The target is an HTH iclR-type domain-containing protein from Methylobacteriaceae, possibly just one domain of it.

Target sequence: MPPAPRTKPGRPNLIEHHPRRAEIELARLAGGTLQEVADRFGVPRSSLHRHMTRMPVEEHARLKAVASALAEQQAALFRVAAIAIAAGPSRSPSFAHGAAR

Starting minibinder: MSLREEIREIFREEFPEEFEEIKERLEEIKEELEEAPDPSSPEYKAAIRRLGKFMRSLYKKNGLSPNEIFLRIGVILLERLRR

Co-folded model of the target and the binder:
């Protein structure tokens, strides 16, 4: 069996036409490393890096705003749940929370 | 409406089963905390550790930040913002 034929590195813009392009972009901008995102979506790391580096500044800013909001919302939901758990029973009589002083 | 508020609405509307799964797990942990005698007890500390482990497991299972559900919510949000 012959060795693998000459395979070119991924062509530019493999990410651009990817069916899950928006997810890839958001995952990277939300804090996923190049390796983690590349492995998750089955794309070459170098193609991902190039795509993100070549992204127009305005598009990058919009995607970053959404990615940041997603990360904050996930964190906020977990903080709210943790506070609710630490506060104990959900049915608090009013006398238990009377204003001090 | 803020992006955070819209993300939460999309989560509840589009992924109700996943929302309920997270909710059920947090309720289980809440019950464990309520059964513990006080915050310094071993039972309370174990419940806090389970909460931390659950959060890390959700994060690590997807290999992403945010997790896959929030990623799909982000795509829906981007589609709405193209207006």

Every structure and binding outcome here is a computer prediction, not a measurement.

Binder Lys30, in helix 2, rests against target Ile85. What happens to predicted affinity with Lys30 to Glu?

Result: It holds about steady, and the starting design remains the reference. Glu30 lies against target Val80 instead, suggesting that this pose tolerates either charge.

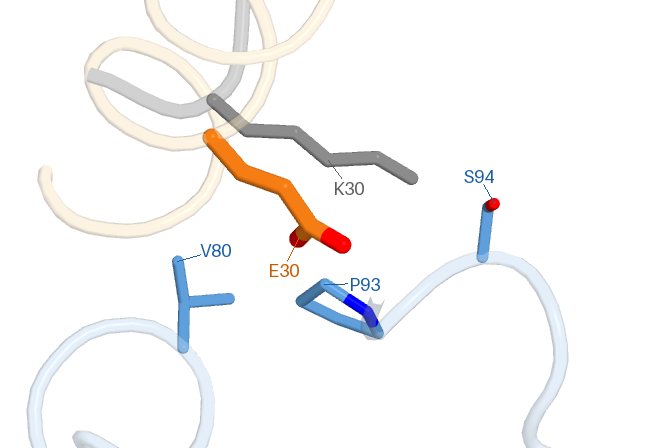
Lys30 to Glu near target Val80, Pro93 and Ser94, with the old binder overlaid on the new pose (old side chain gray, new orange, target residues blue). These views use one predicted model apiece and draw its polar contacts as dashes; the text counts only contacts that most of the models share.

Binder Ser65, in a loop, grazes target Ala27 and Gly32, while Gly74 in helix 4 brushes target Leu26, Val66 and Leu70. Is there any binding penalty from Ser65 to Asp with Gly74 to Ala?

Result: Yes, a predicted penalty, and no reliable pose emerges. An added methyl might crowd that hydrophobic patch, but either substitution could be responsible.

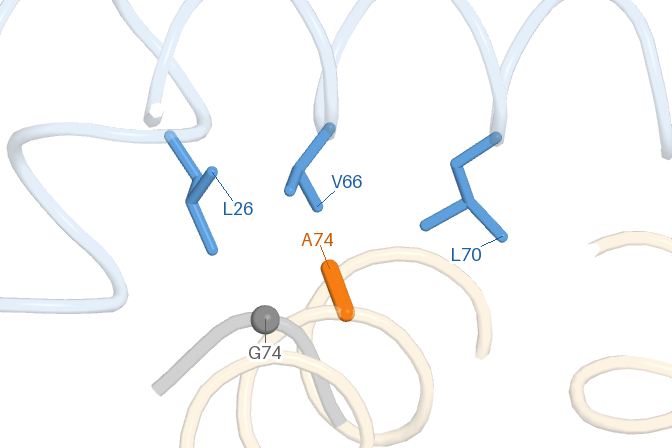
Gly74 to Ala, with target Leu26, Val66 and Leu70.

Binder Leu3, in helix 1, contacts target Ala69, and Leu33, in helix 2, meets target Ile85. Does a candidate with Leu3 to Tyr and Leu33 to Tyr gain or lose affinity?

Result: It loses predicted affinity, and its placement becomes uncertain. The rings may be too bulky, though their effects cannot be separated.

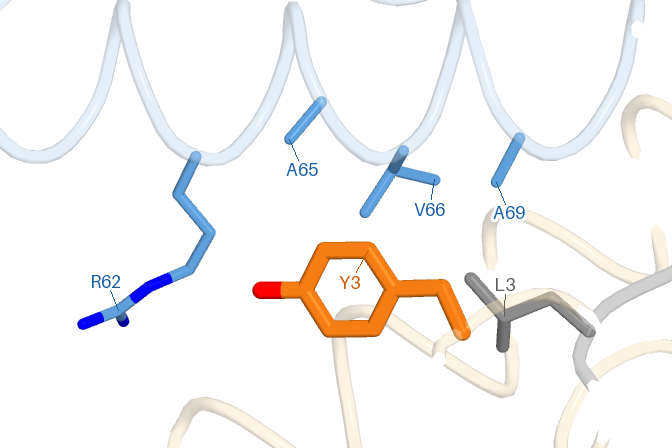
Leu3 to Tyr, with target Arg62, Ala65, Val66 and Ala69.

Binder Leu71, in helix 4, sits against target Glu23, Leu26 and Ala27. Does Leu71 to Met leave binding increased, decreased or unchanged?

Result: Predicted binding is increased, and this becomes the reference. Met71 keeps the same partners, but its flexible chain may let the binder settle differently. The pose moves, adding contacts with target Arg62, Ala65 and Phe78 while losing the Ala30 contact and salt bridges to target Arg20 and Glu72.

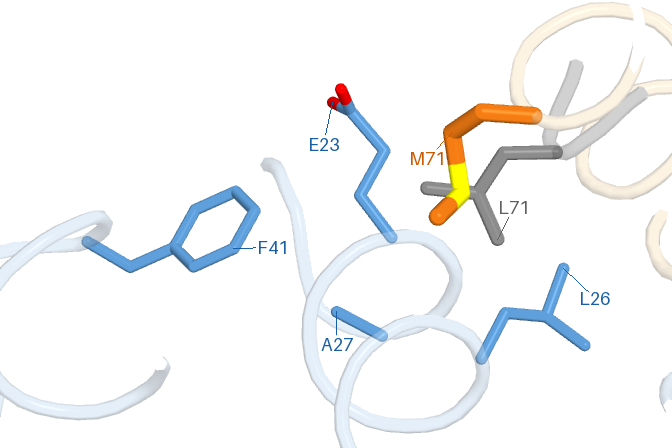
Leu71 to Met, with target Glu23, Leu26, Ala27 and Phe41.

Binder Asn67, in helix 4, hydrogen-bonds to target Gln74. How does Asn67 to Ser compare with the reference?

Result: It probably matches the reference, so Asn67 stays. The shorter serine hardly reaches Gln74, while binder Leu33 picks up target Ala84. The hydrogen bond appears dispensable.

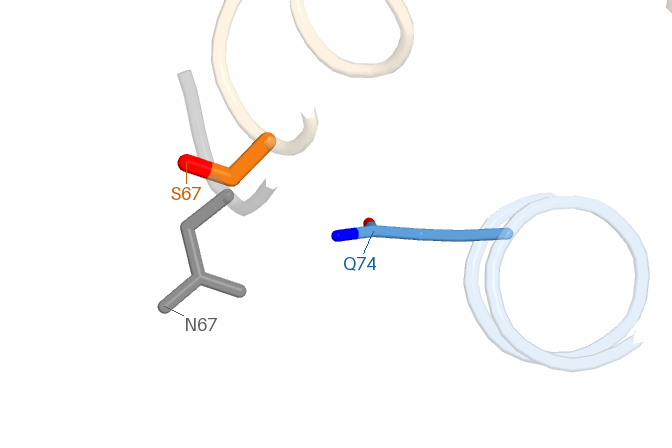
Asn67 to Ser, with target Gln74.

Binder Gly52, in helix 3, has no lasting partner on the target. Does Gly52 to His favour or disfavour binding?

Result: It is predicted to do neither, and is set aside. His52 also finds no stable contact, which probably explains the tie.

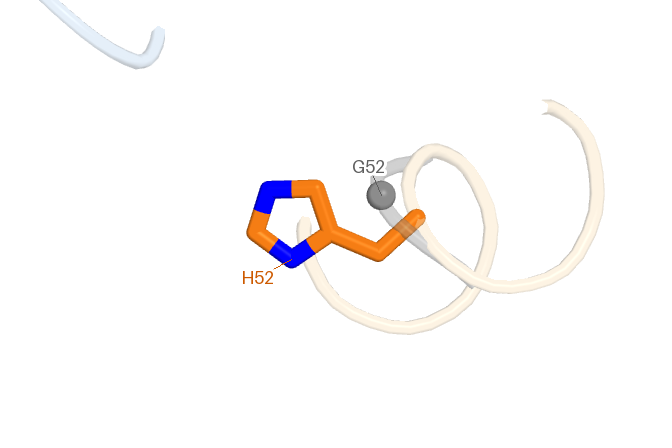
Gly52 to His, with the old binder overlaid on the new pose and no target residue near enough to draw.

Binder Met55, also in helix 3, leans on target Phe78. What happens to affinity with Met55 to Ile?

Result: Predicted affinity rises, and Ile55 joins the reference. It still meets Phe78. Perhaps a stiffer, branched chain fits the ring better, though the contacts alone don't show why.

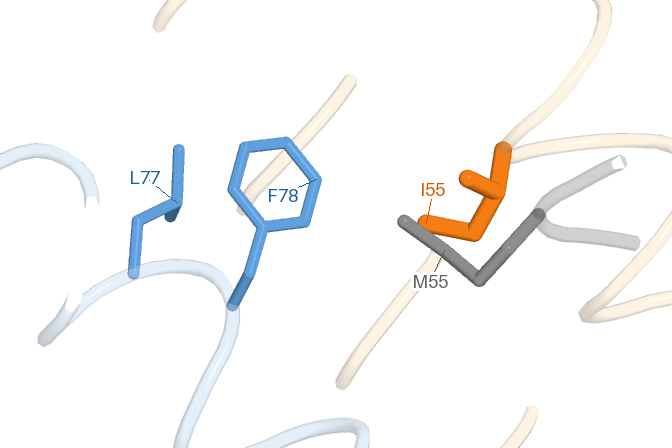
Met55 to Ile, with target Leu77 and Phe78.

Binder Leu33 now lies against target Ala84. Is there any penalty from Leu33 to Ala?

Result: Yes, predicted binding weakens. Ala33 keeps no regular contact and the binder repositions, presumably because a methyl is too short to reach the target.

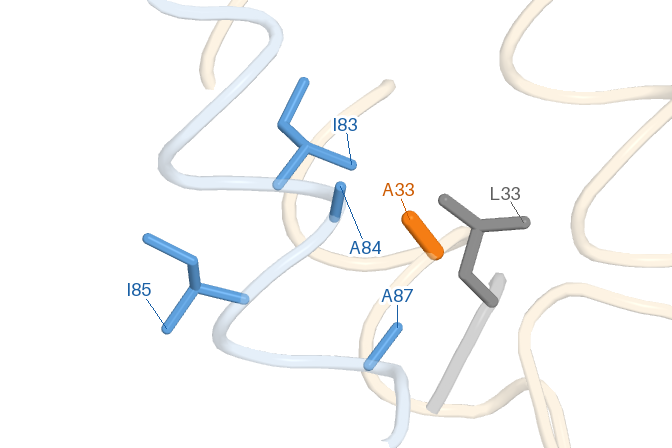
Leu33 to Ala, with target Ile83, Ala84, Ile85 and Ala87.

Binder Ile48, in helix 3, touches target Ile85. Does the Ile48 to Leu candidate gain or lose affinity?

Result: It loses predicted affinity. Leu48 retains Ile85, so the contacts give no explanation; the different branching may matter.

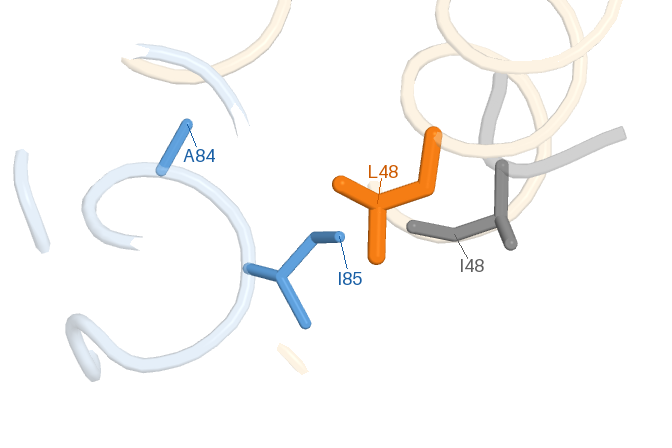
Ile48 to Leu, with target Ala84 and Ile85.

Binder Asp38 sits in a loop without a consistent target partner. Is binding increased, decreased or unchanged by Asp38 to Phe?

Result: Decreased, in the prediction. Phe38 finds no partner either. Elsewhere, binder Phe70 gains target Leu77 and binder Ile48 loses target Ile85, so the cost may be indirect.

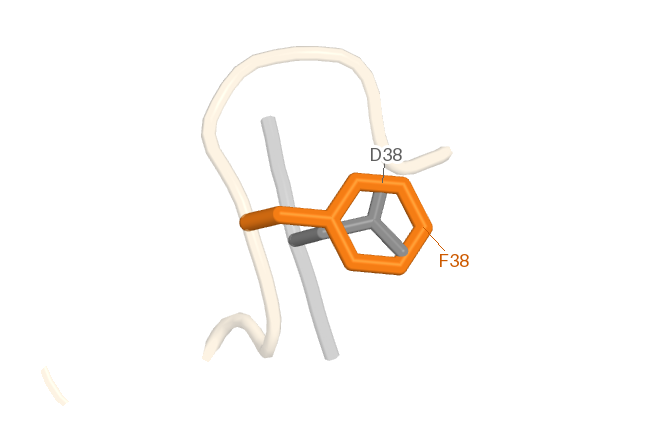
Asp38 to Phe, with the old binder overlaid on the new pose and no target residue within drawing range.

Binder Leu3 now nestles against target Ala65, Val66 and Ala69. How does Leu3 to Lys measure up?

Result: It is predicted to fall far short of the reference, with no dependable pose. A charged group probably sits poorly on this nonpolar patch.

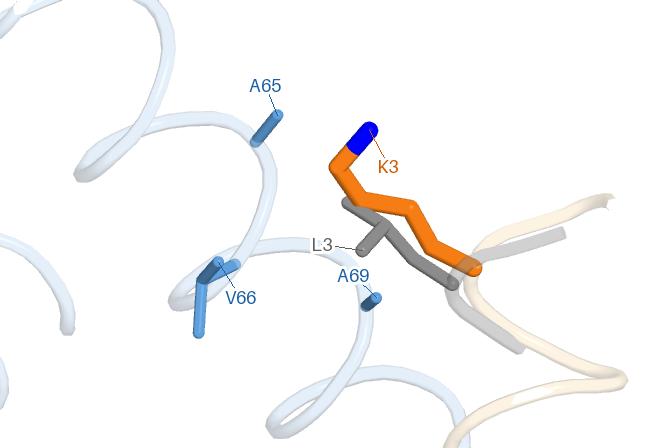
Leu3 to Lys, with target Ala65, Val66 and Ala69.

Binder Arg82, ending helix 4, forms salt bridges with target Glu25 and Glu59, close to the like-charged target Arg21. Does Arg82 to Lys favour or disfavour binding?

Result: It strongly disfavours predicted binding. Lys82 holds no stable contact, and the pose changes. Charge alone seems insufficient: arginine's longer reach and broad guanidinium may be needed to span the glutamates.

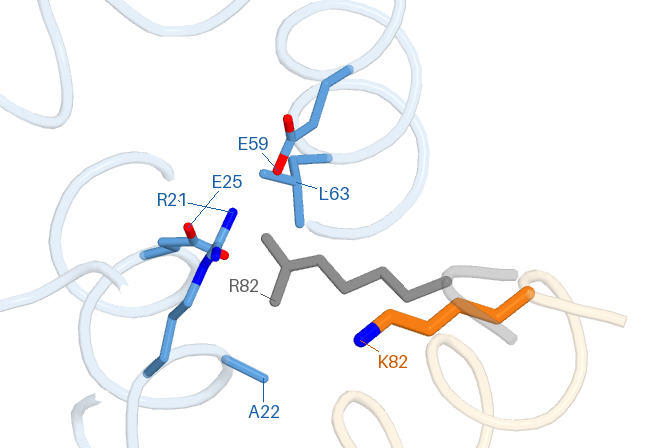
Arg82 to Lys, with target Arg21, Ala22, Glu25, Glu59 and Leu63.

Return to binder Leu3, on target Ala65, Val66 and Ala69. What happens to affinity with Leu3 to Val?

Result: Predicted affinity falls sharply. The binder moves, and Val3 reaches only Ala69. Together with the lysine result, this suggests that the site needs both hydrophobicity and length.

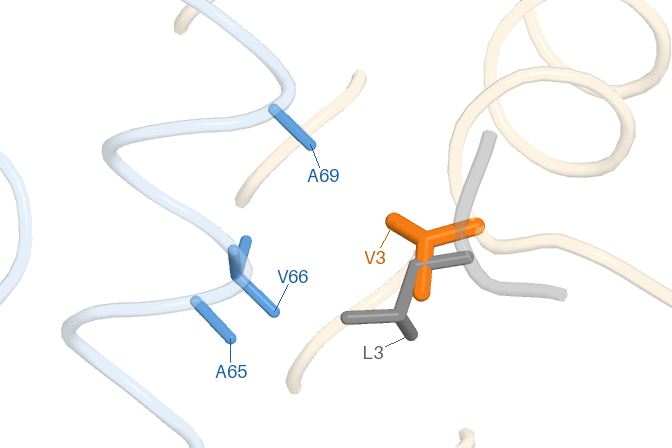
Leu3 to Val, with target Ala65, Val66 and Ala69.

Binder Phe70, in helix 4, covers target Leu70, Gln73 and Gln74. Is there any penalty from Phe70 to Leu combined with Leu3 to Val on its nonpolar patch?

Result: Yes, a large predicted penalty, with no trustworthy pose. Val3 alone already costs heavily, so the effect of the Phe70 substitution remains unknown.

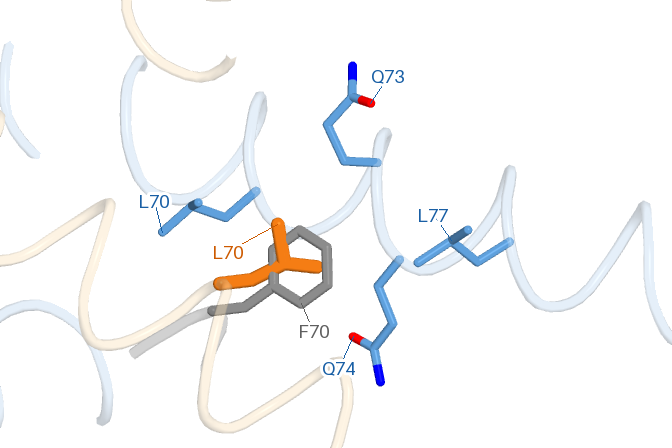
Phe70 to Leu, with target Leu70, Gln73, Gln74 and Leu77.

Binder Leu26, in helix 2, only skims target Leu77 and Ala81, and Gly52 still lacks a partner. Does pairing Leu26 to Arg with Gly52 to His gain or lose affinity?

Result: The candidate gains predicted affinity and becomes the reference. Arg26 hydrogen-bonds to the backbone of target Ala76, Leu77 and Arg79, while His52 bonds to the backbone of target Phe78 and presses against that residue. In the altered pose, binder Leu33 gains target Val80 and binder Phe70 trades target Leu70 for Leu77, while binder Ile48 leaves target Ile85.

The new side chains plausibly satisfy backbone groups exposed where the target helix ends. His52 alone made little difference on an earlier reference and Arg26 is untested alone, so the credit goes to the pair.

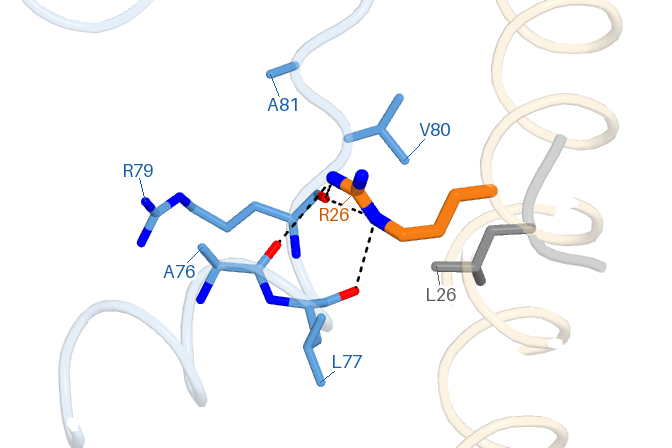
Leu26 to Arg, with target Ala76, Leu77, Arg79, Val80 and Ala81.

Binder Lys30 now rests on target Val80. Is binding increased, decreased or unchanged by Lys30 to Glu in this setting?

Result: Predicted binding is greatly decreased. Glu30 still touches Val80, but the pose slides, and binder Arg26 loses its bond to target Ala76, although binder Arg4 regains its salt bridge to target Glu72. Glutamate may draw Arg26, a helical turn away, off the target. That would explain why it was tolerated beside Leu26.

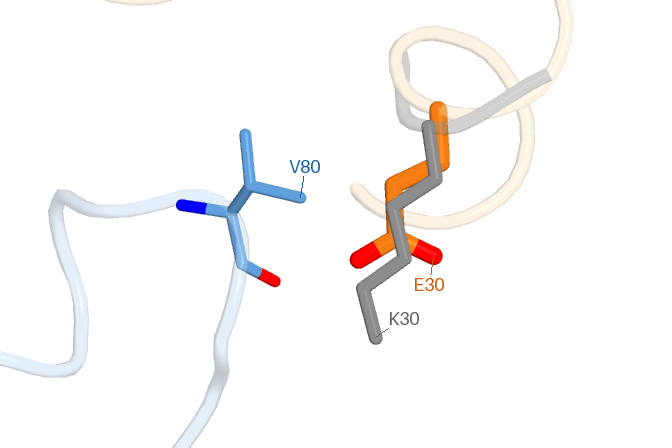
Lys30 to Glu, with the old binder overlaid on the new pose beside target Val80.

Binder Arg8, in helix 1, makes no persistent target contact. How does Arg8 to Gln compare with the reference?

Result: It probably matches the reference, so Arg8 stays. Gln8 hydrogen-bonds to target Gln73, but such a peripheral bond may barely repay the water it displaces.

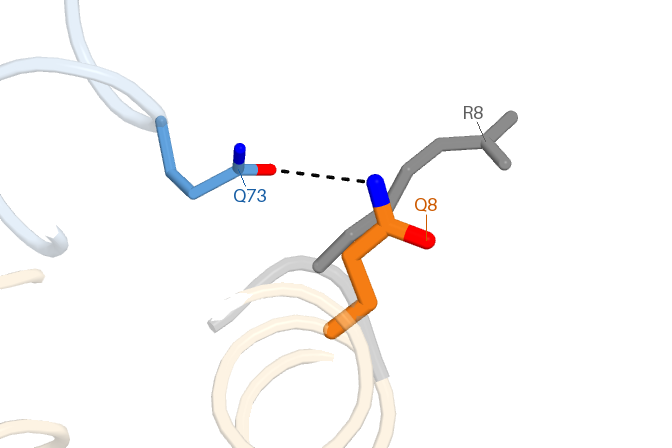
Arg8 to Gln, with target Gln73.

The best design carries Leu26 to Arg, Gly52 to His, Met55 to Ile and Leu71 to Met. It is predicted to bind far better than the start, with a confidently modelled interface.

Final sequence: MSLREEIREIFREEFPEEFEEIKERREEIKEELEEAPDPSSPEYKAAIRRLHKFIRSLYKKNGLSPNEIFMRIGVILLERLRR

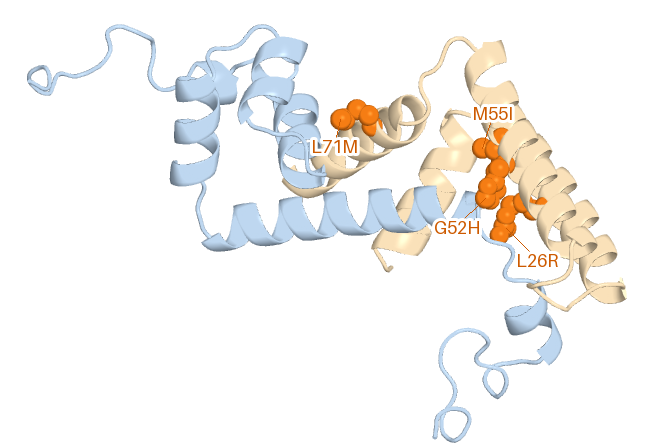
The final complex, with the target pale blue, the binder pale orange and side chains differing from the start as orange spheres.

What, then, does this target want? The predictions favour well-fitted hydrophobic side chains along its helices: binder Leu3 on target Ala65, Val66 and Ala69, Met71 on target Glu23, Leu26 and Ala27, and Ile55 on target Leu77 and Phe78. Binder Leu33 and Ile48 meet target Val80. Binder Ile7, Phe70 and Leu78 extend the packing, though none is tested alone.

Among polar residues, the predictions favour binder Arg82 between target Glu25 and Glu59, and the Arg26 and His52 pair against the target backbone from Ala76 to Arg79. Binder positions 8 and 67 look more tolerant.

The predictions argue against shortening or charging binder Leu3, trimming Leu33, placing leucine at 48 or phenylalanine at 38, replacing Arg82 with lysine, and putting glutamate at 30 once Arg26 is present.